# A nanobody against acylphosphatase

Target, acylphosphatase: MLMLRAVVRGRVQGVGFRYFVQRRAESIGLTGWVKNLYSGDVQLEACGSDEQVSALIEELRKGPPMSDVSDVEYSTEPADKSPFLSFDVRF

Starting nanobody, numbered sequentially: QVQLVESGGGLVQAGGSLRLSCAASGRNFYLLSMGWFRQAPGKERESVAAISNSGGSTHYADSVKGRFTISRDNSKNTVYLQMNSLKPEDTAVYYCAASDRYSKDWNVRYKYWGQGTQVTVSS

Structure prediction before any mutation:
């Protein structure tokens, strides 16, 4: 099981990005959270299998139709279990 | 932490085909985007093709578009470059590379590099 940490850059706020991430993460079976940063970026953490985390990274590159993702920076570390019960939008 | 080993290079006549393989070692292969690069003598290294971590997106240099196909098999920790309709100008050392970053223009820093495999296309 992996813990993913990611920052998404581009035109990614005010375009439904956080809810897009939440819906995709739930569909994949990931737990975690997503929030807007004051920098204009979107930040998230997600926990799941290697395949689930990889699938989410792919969705982050796409984004919702009104977004324009320019960059996704991410890192992972091993995790024994998820510290999250669901996938939440944070403010 | 990731080691990359290319294979499948060799000598081929113009119009022929080769398939390059890149075997990766390490647990994080599923998470890495992969690329093929090439460098001819006296030239700068150039990007040839790239593929996303899941294989859902690909990118090609204009000079190889329609002739080369990048693919990956995450169950085997392997990336492939199928090279068809080879031309003498495709002669180069081909390198496999890996990155843990995505950029829209596919212009990212690659952290891990293989040692290269020679491809020679005779006229």
């Amino acid at each position: 099981m992996l813990m993913l940490r990611a920052v998404v850059r581009g035109r990614v706020q005010g375009v439904g990005f956080r809810y897009f991430v939440q819906r995709r993460a739930e569909s994949i079976g990931l737990t975690g959270w997503v929030k807007n940063l004051y920098s204009g970026d979107v930040q998230l953490e997600a926990c799941g299998s290697d395949e689930q985390v990889s699938a989410l990274i792919e969705e982050l590159r796409k984004g919702p139709p009104m977004s324009d993702v320019s960059d996704v920076e991410y890192s992972t570390e091993p995790a024994d279990k998820s510290p999250f019960l669901s996938f939440d939008v944070r403010f | 932490q990731v080691q990359l080993v290319e294979s499948g290079g060799g000598l081929v006549q113009a119009g022929g085909s080769l398939r390059l393989s890149c075997a990766a070692s390490g647990r994080n292969f599923y998470l890495l985007s992969m690329g093929w690069f090439r460098q001819a003598p006296g030239k700068e290294r150039e990007s040839v093709a790239a593929i996303s971590n899941s294989g859902g997106s690909t990118h090609y240099a204009d000079s190889v578009k329609g002739r080369f196909t990048i693919s990956r098999d995450n169950s085997k920790n392997t990336v492939y470059l199928q090279m068809n309709s080879l031309k003498p100008e495709d002669t180069a050392v081909y390198y496999c590379a890996a990155s843990d970053r995505y950029s829209k223009d596919w212009n990212v820093r690659y952290k891990y590099w293989g040692q290269g495999t020679q491809v020679t296309v005779s006229s």

The structures and binding effects described here, however plausible, are computed rather than measured.

## p.Arg27Tyr + p.Lys104Arg

In the predictions, the p.Arg27Tyr + p.Lys104Arg variant seems to bind about as strongly as the starting design, which remains the incumbent. In CDR3, Arg104 preserves lysine's salt bridge to target Asp68 and backbone pairing with target Ser70, and adds a hydrogen bond to the target's Val69 backbone. CDR1 residue 27 stays peripheral. Binder Asn28 gains a hydrogen bond to target Asp50, but binder Leu31 and Asp100 lose packing, so the changes may cancel.

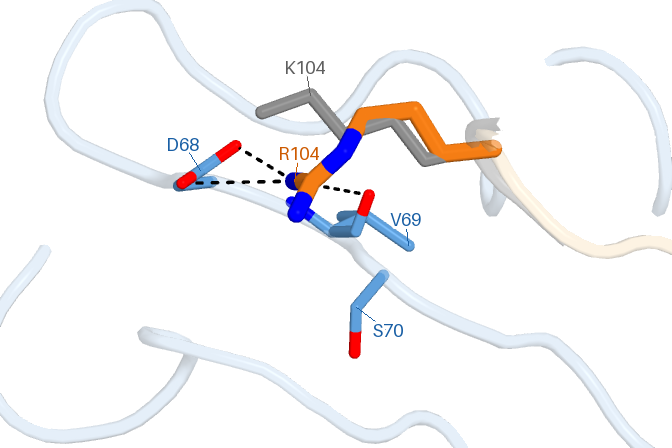
The p.Lys104Arg substitution, with the old side chain gray, the new one orange and target Asp68, Val69 and Ser70 blue. Dashes in these pictures mark polar contacts in a single prediction; some don't hold up in repeat predictions, and the text doesn't count them.

## p.Ser54Leu + p.Arg101Val

Once p.Ser54Leu + p.Arg101Val is in the sequence, predicted affinity is lower, and the incumbent stands. Binder Ser54 in CDR2 hydrogen-bonds to target Glu58, while Arg101 in CDR3 forms a salt bridge with target Asp71. The variant cannot be placed reliably, but neither hydrocarbon side chain could supply these polar interactions, which may explain the loss.

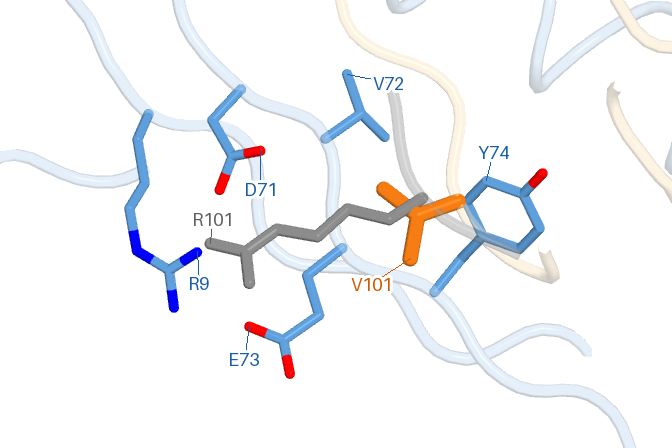
The p.Arg101Val substitution laid onto the incumbent's pose, with target Arg9, Asp71 and Glu73.

## p.Tyr30Ser + p.Ser52Asn

After p.Tyr30Ser + p.Ser52Asn, the binder is expected to show roughly the incumbent's affinity, and neither substitution is kept. CDR1 residue 30 bonds to target Ser54 through its own backbone, so the bond survives removal of the ring. In CDR2, Asn52 takes over serine's hydrogen bond to target Glu58, although binder Ser54 stops packing against that glutamate.

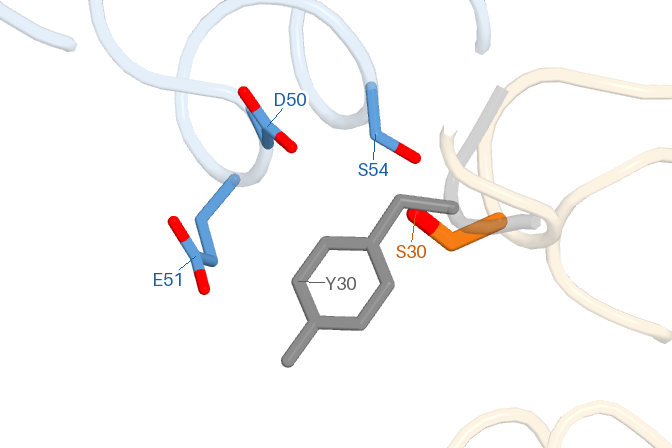
The p.Tyr30Ser substitution with target Asp50, Glu51 and Ser54.

## p.Leu31Arg + p.Gly56Tyr

The p.Leu31Arg + p.Gly56Tyr variant is predicted to bind less strongly than the incumbent and is dropped. Leu31 in CDR1 nestles among target Leu2, Val53, Ser54 and Thr76, a largely nonpolar setting that probably suits a charged arginine poorly. Tyrosine also adds bulk where CDR2 Gly56 grazes target Glu58. No dependable pose emerges, and either substitution could be responsible.

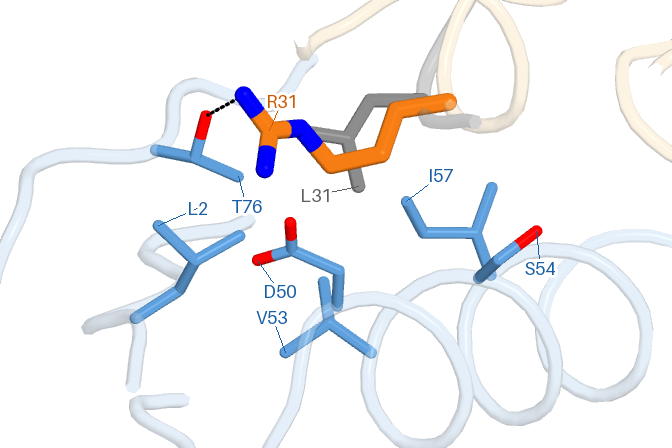
The p.Leu31Arg substitution with target Leu2, Val53, Ser54 and Thr76.

## p.Tyr30Leu + p.Asp105Thr

With p.Tyr30Leu + p.Asp105Thr in the sequence, computed affinity is higher, and this design becomes the incumbent. Binder Leu30 keeps the backbone hydrogen bond to target Ser54 and adds packing against target Glu51, suggesting that leucine fits this helical surface better than tyrosine. CDR3 residue 105 makes no lasting contact in either form, though shedding a negative charge could help against an acidic site.

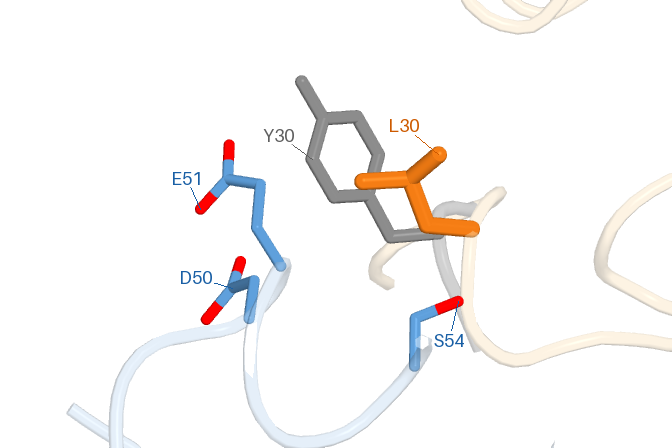
The p.Tyr30Leu substitution with target Asp50, Glu51 and Ser54.

## p.Ser52Asn + p.Asp100Leu

After p.Ser52Asn + p.Asp100Leu, the binder shows a large predicted gain in affinity, and both substitutions are carried forward. In the outgoing incumbent, binder Ser52 only brushes target Glu58 and Arg61; the longer asparagine reaches Glu58 with a hydrogen bond. Binder Asn53 and Ser57 also settle against target Ile57 and Arg61, respectively.

In CDR3, Leu100 retains aspartate's backbone pairing and packing with target Tyr74. A nonpolar side chain plausibly suits that aromatic neighbor better than a carboxylate, which is costly to withdraw from water. How the gain divides between the substitutions is unknown.

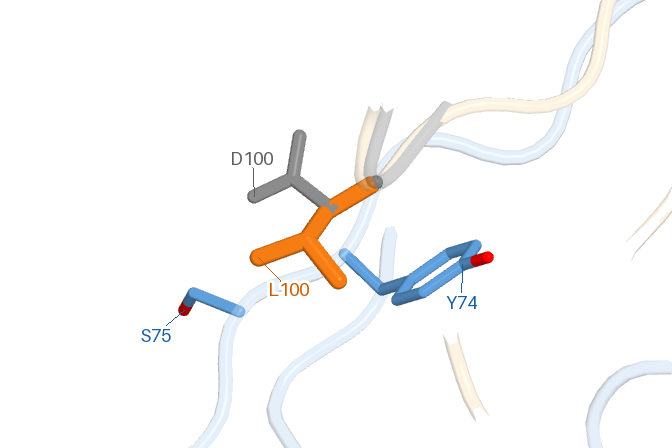
The p.Asp100Leu substitution with target Tyr74 and Ser75.

## p.Ser33Thr + p.Leu100Gly

As modelled, the p.Ser33Thr + p.Leu100Gly variant seems to bind less strongly than the incumbent, which stays. CDR1 residue 33 only skims target Tyr74 in either form. Binder Gly100, however, loses both the packing and the backbone pairing with that tyrosine. A side chain here probably supplies contact surface while also restraining the backbone.

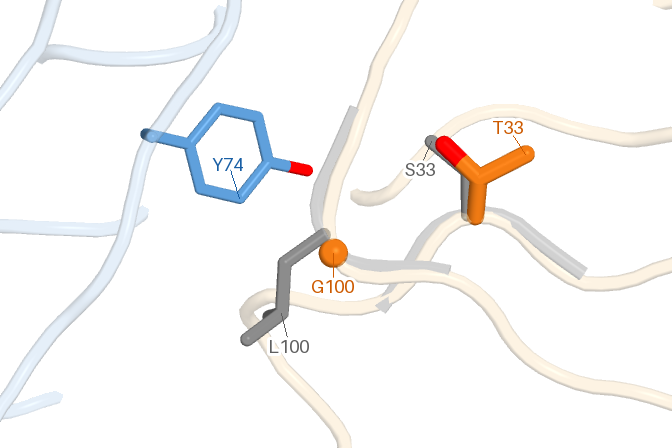
The p.Leu100Gly and p.Ser33Thr substitutions with target Tyr74.

## p.Arg27Lys + p.Lys104Thr

Once p.Arg27Lys + p.Lys104Thr is introduced, expected affinity is far lower, and the pair is discarded. Binder Thr104 still pairs with target Ser70 and even adds a hydrogen bond to its backbone, but the salt bridge to target Asp68 is gone. Binder residue 27 loses only a glancing contact with target Asp50, so the missing charge at 104 is the likelier cause.

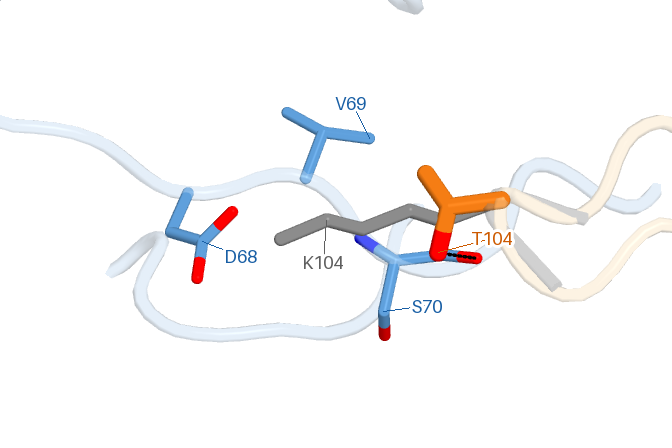
The p.Lys104Thr substitution with target Asp68, Val69 and Ser70.

## p.Tyr102Pro + p.Ser103Asn

After p.Tyr102Pro + p.Ser103Asn, the binder shows a large computed loss in affinity, leaving the incumbent in place. CDR3 Tyr102 rests against target Arg61 and Val72 and pairs with the Val72 backbone, whereas binder Ser103 hardly meets the target. Proline lacks both the aromatic ring and a backbone amide hydrogen, so it could disrupt packing and pairing together. The variant's pose is too uncertain to confirm this.

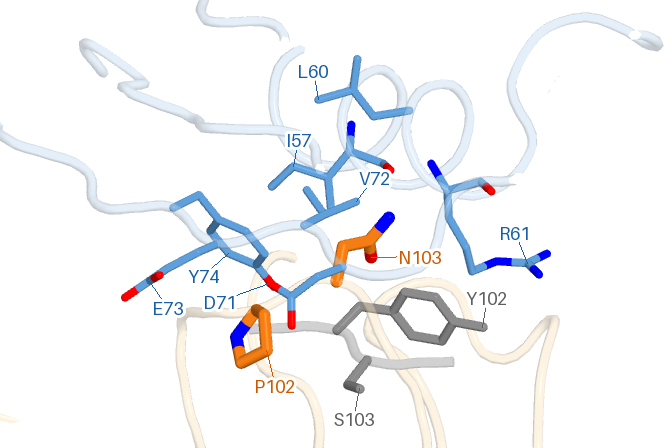
The p.Tyr102Pro + p.Ser103Asn variant laid onto the incumbent's pose, with target Arg61, Asp71 and Val72.

## p.Asn52Arg + p.Leu100Trp

The p.Asn52Arg + p.Leu100Trp variant is predicted to bind far less strongly than the incumbent and is set aside. Binder Trp100 maintains the contacts with target Tyr74, but binder Arg52 forfeits the hydrogen bond to target Glu58. Binder Leu30 and Asn53 lose hydrogen bonding to target Ser54, and Asn53 leaves target Ile57. The bulkier residues may shift the binder away from the helix, a cost that new CDR1 contacts with target Leu2, Thr76 and Pro78 apparently cannot repay.

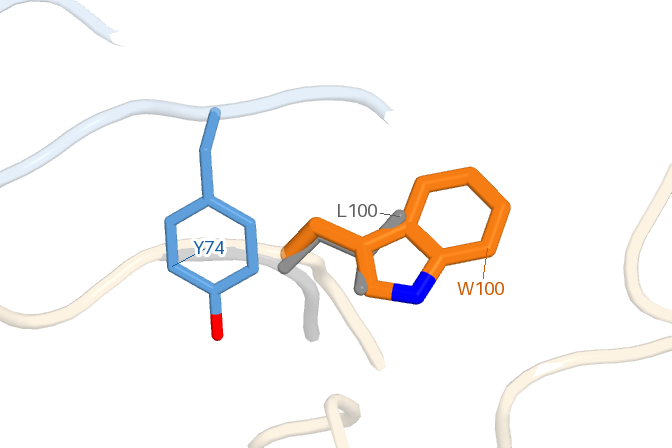
The p.Leu100Trp substitution with target Tyr74.

## p.Leu31Asn + p.Gly56Asp

With p.Leu31Asn + p.Gly56Asp in place, modelled affinity is much lower, and the incumbent is retained. No reliable pose is found, so any explanation rests on the old contacts. Asparagine puts a polar amide where binder Leu31 lies against target Val53, Ser54 and Thr76, while binder Asp56 brings negative charge near target Glu58. Both could be unfavorable.

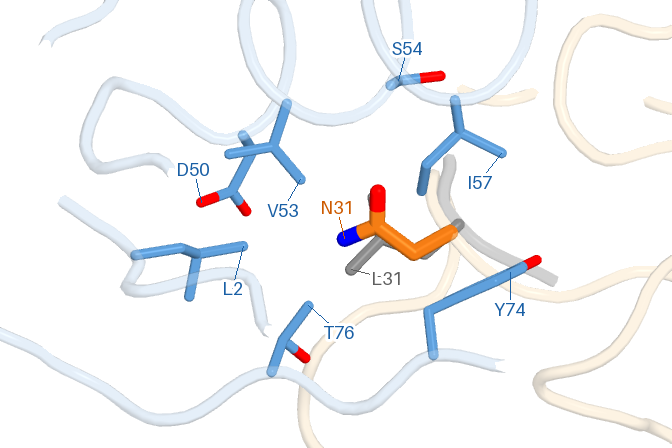
The p.Leu31Asn substitution with target Val53, Ser54, Tyr74 and Thr76.

## p.Ser33Thr + p.Gly56Ser

After p.Ser33Thr + p.Gly56Ser, the binder is expected to gain affinity, and it becomes the incumbent. Binder Ser56 turns glycine's marginal contacts with target Glu58 and Arg61 into hydrogen bonds, as befits a hydroxyl that can both donate and accept. Binder Thr33 still only skims target Tyr74, making serine the more plausible contributor. Elsewhere, binder Asn28 bonds to target Thr76 and binder Leu31 reaches target Ile57, while binder Ser57 loses its packing against Arg61.

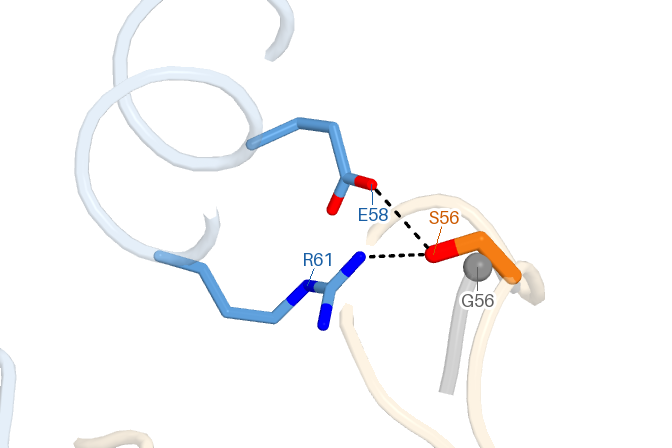
The p.Gly56Ser substitution with target Glu58 and Arg61.

## p.Leu32Ala + p.Ser57Arg

In the predictions, the p.Leu32Ala + p.Ser57Arg variant seems to bind more strongly than the incumbent and replaces it. CDR1 residue 32 stays at the fringe of target Tyr74. In CDR2, Arg57 lies against target Arg61, which serine scarcely reaches; arginines can stack despite their like charges. Yet binder Ser56 loses its bond to Arg61, and binder Leu31 and Tyr102 lose packing against target Thr76 and Val72, respectively. The contacts do not clearly explain the gain.

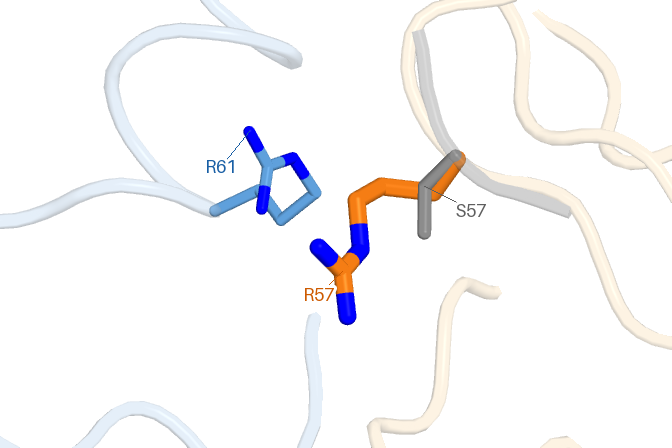
The p.Ser57Arg substitution with target Arg61.

## p.Asn53Asp + p.Leu100Glu

Once p.Asn53Asp + p.Leu100Glu is in the sequence, predicted affinity is far lower, and neither substitution is adopted. CDR2 Asn53 hydrogen-bonds to the side chain and backbone of target Ser54 and leans on target Ile57. Aspartate lacks the amide's donor group, and glutamate at binder position 100 returns a charge beside target Tyr74. The variant has no trustworthy pose, but repulsion from this acidic site may compound those costs.

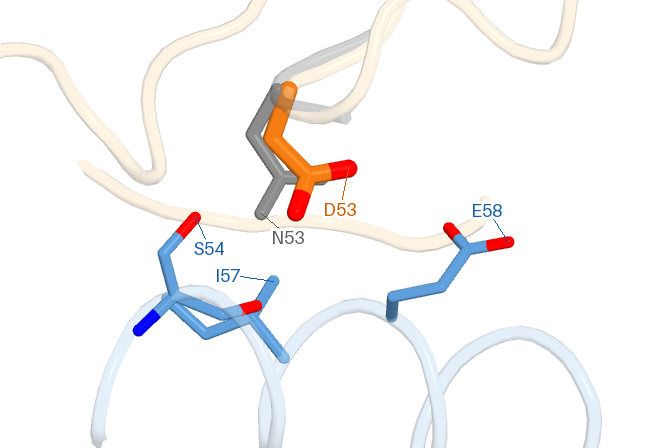
The p.Asn53Asp substitution laid onto the incumbent's pose, with target Ser54, Ile57 and Glu58.

## p.Ala32Met + p.Lys104Arg

After p.Ala32Met + p.Lys104Arg, computed affinity is about level with that of the incumbent, which is kept. Binder Met32 engages target Tyr74 no more than alanine does. Binder Arg104 again preserves the contacts with target Asp68 and Ser70 and adds a bond to the target's Val69 backbone. Positive charge appears to matter more here than the extra bond.

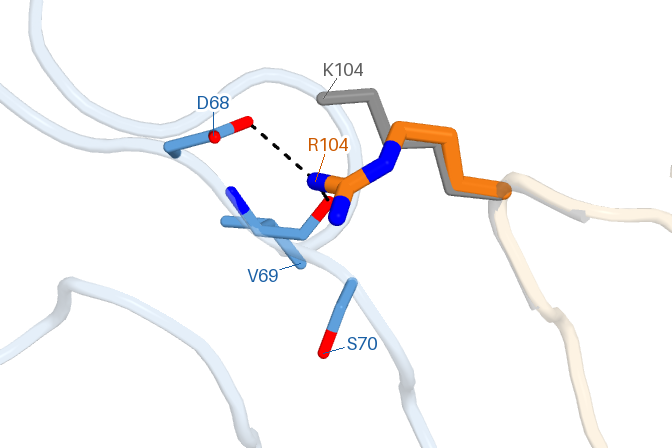
The p.Lys104Arg substitution with target Asp68, Val69 and Ser70.

## p.Asn52His + p.Arg101Asn

The p.Asn52His + p.Arg101Asn variant is expected to bind far less strongly than the incumbent and is not retained. Binder His52 loses the hydrogen bond to target Glu58. Binder Asn101 removes a like charge near target Arg9 and still touches target Glu73, but gives up the salt bridge to target Asp71. Either loss could outweigh the contacts that binder Tyr102 and Ser103 gain along this strand.

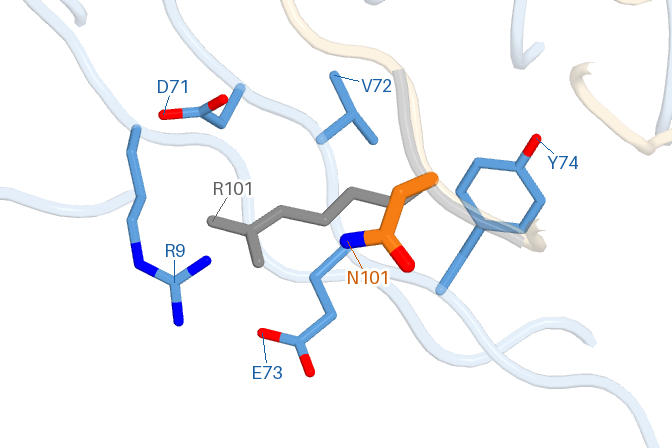
The p.Arg101Asn substitution with target Arg9, Asp71 and Glu73.

## The final design and what the target favors

The best design carries p.Tyr30Leu + p.Leu32Ala + p.Ser33Thr + p.Ser52Asn + p.Gly56Ser + p.Ser57Arg + p.Asp100Leu + p.Asp105Thr. Its interface is modelled with confidence, and its predicted binding is far stronger than that of the starting nanobody.

Final sequence: QVQLVESGGGLVQAGGSLRLSCAASGRNFLLATMGWFRQAPGKERESVAAINNSGSRTHYADSVKGRFTISRDNSKNTVYLQMNSLKPEDTAVYYCAASLRYSKTWNVRYKYWGQGTQVTVSS

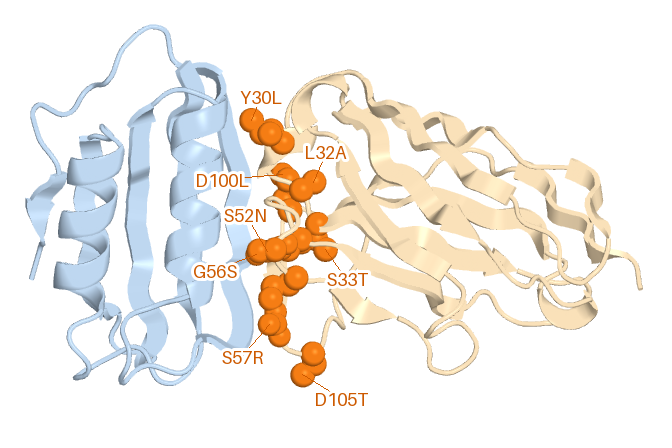
The whole final complex, with the target pale blue, the binder pale orange and side chains that differ from the start as orange spheres.

The predictions favor a CDR3 whose backbone at positions 100, 102 and 104 pairs with target Tyr74, Val72 and Ser70. Its preferred side chains are a medium-sized nonpolar one at 100, tyrosine at 102, arginine at 101 for target Asp71, and lysine or arginine at 104 for target Asp68.

Along the target's helix, they favor leucines at binder positions 30 and 31 for packing, and compact, neutral hydrogen-bonding residues in CDR2: Asn53 for target Ser54, and Asn52, Ser54 and Ser56 for target Glu58. Arginine is accommodated at binder position 57 beside target Arg61.

Because the substitutions come in pairs, each preference is an inference. With that limit, the predictions disfavor polar or charged residues at binder position 31, bulk around target Glu58, added acids at the interface, glycine or proline in the paired stretch of CDR3, and removal of either CDR3 salt bridge.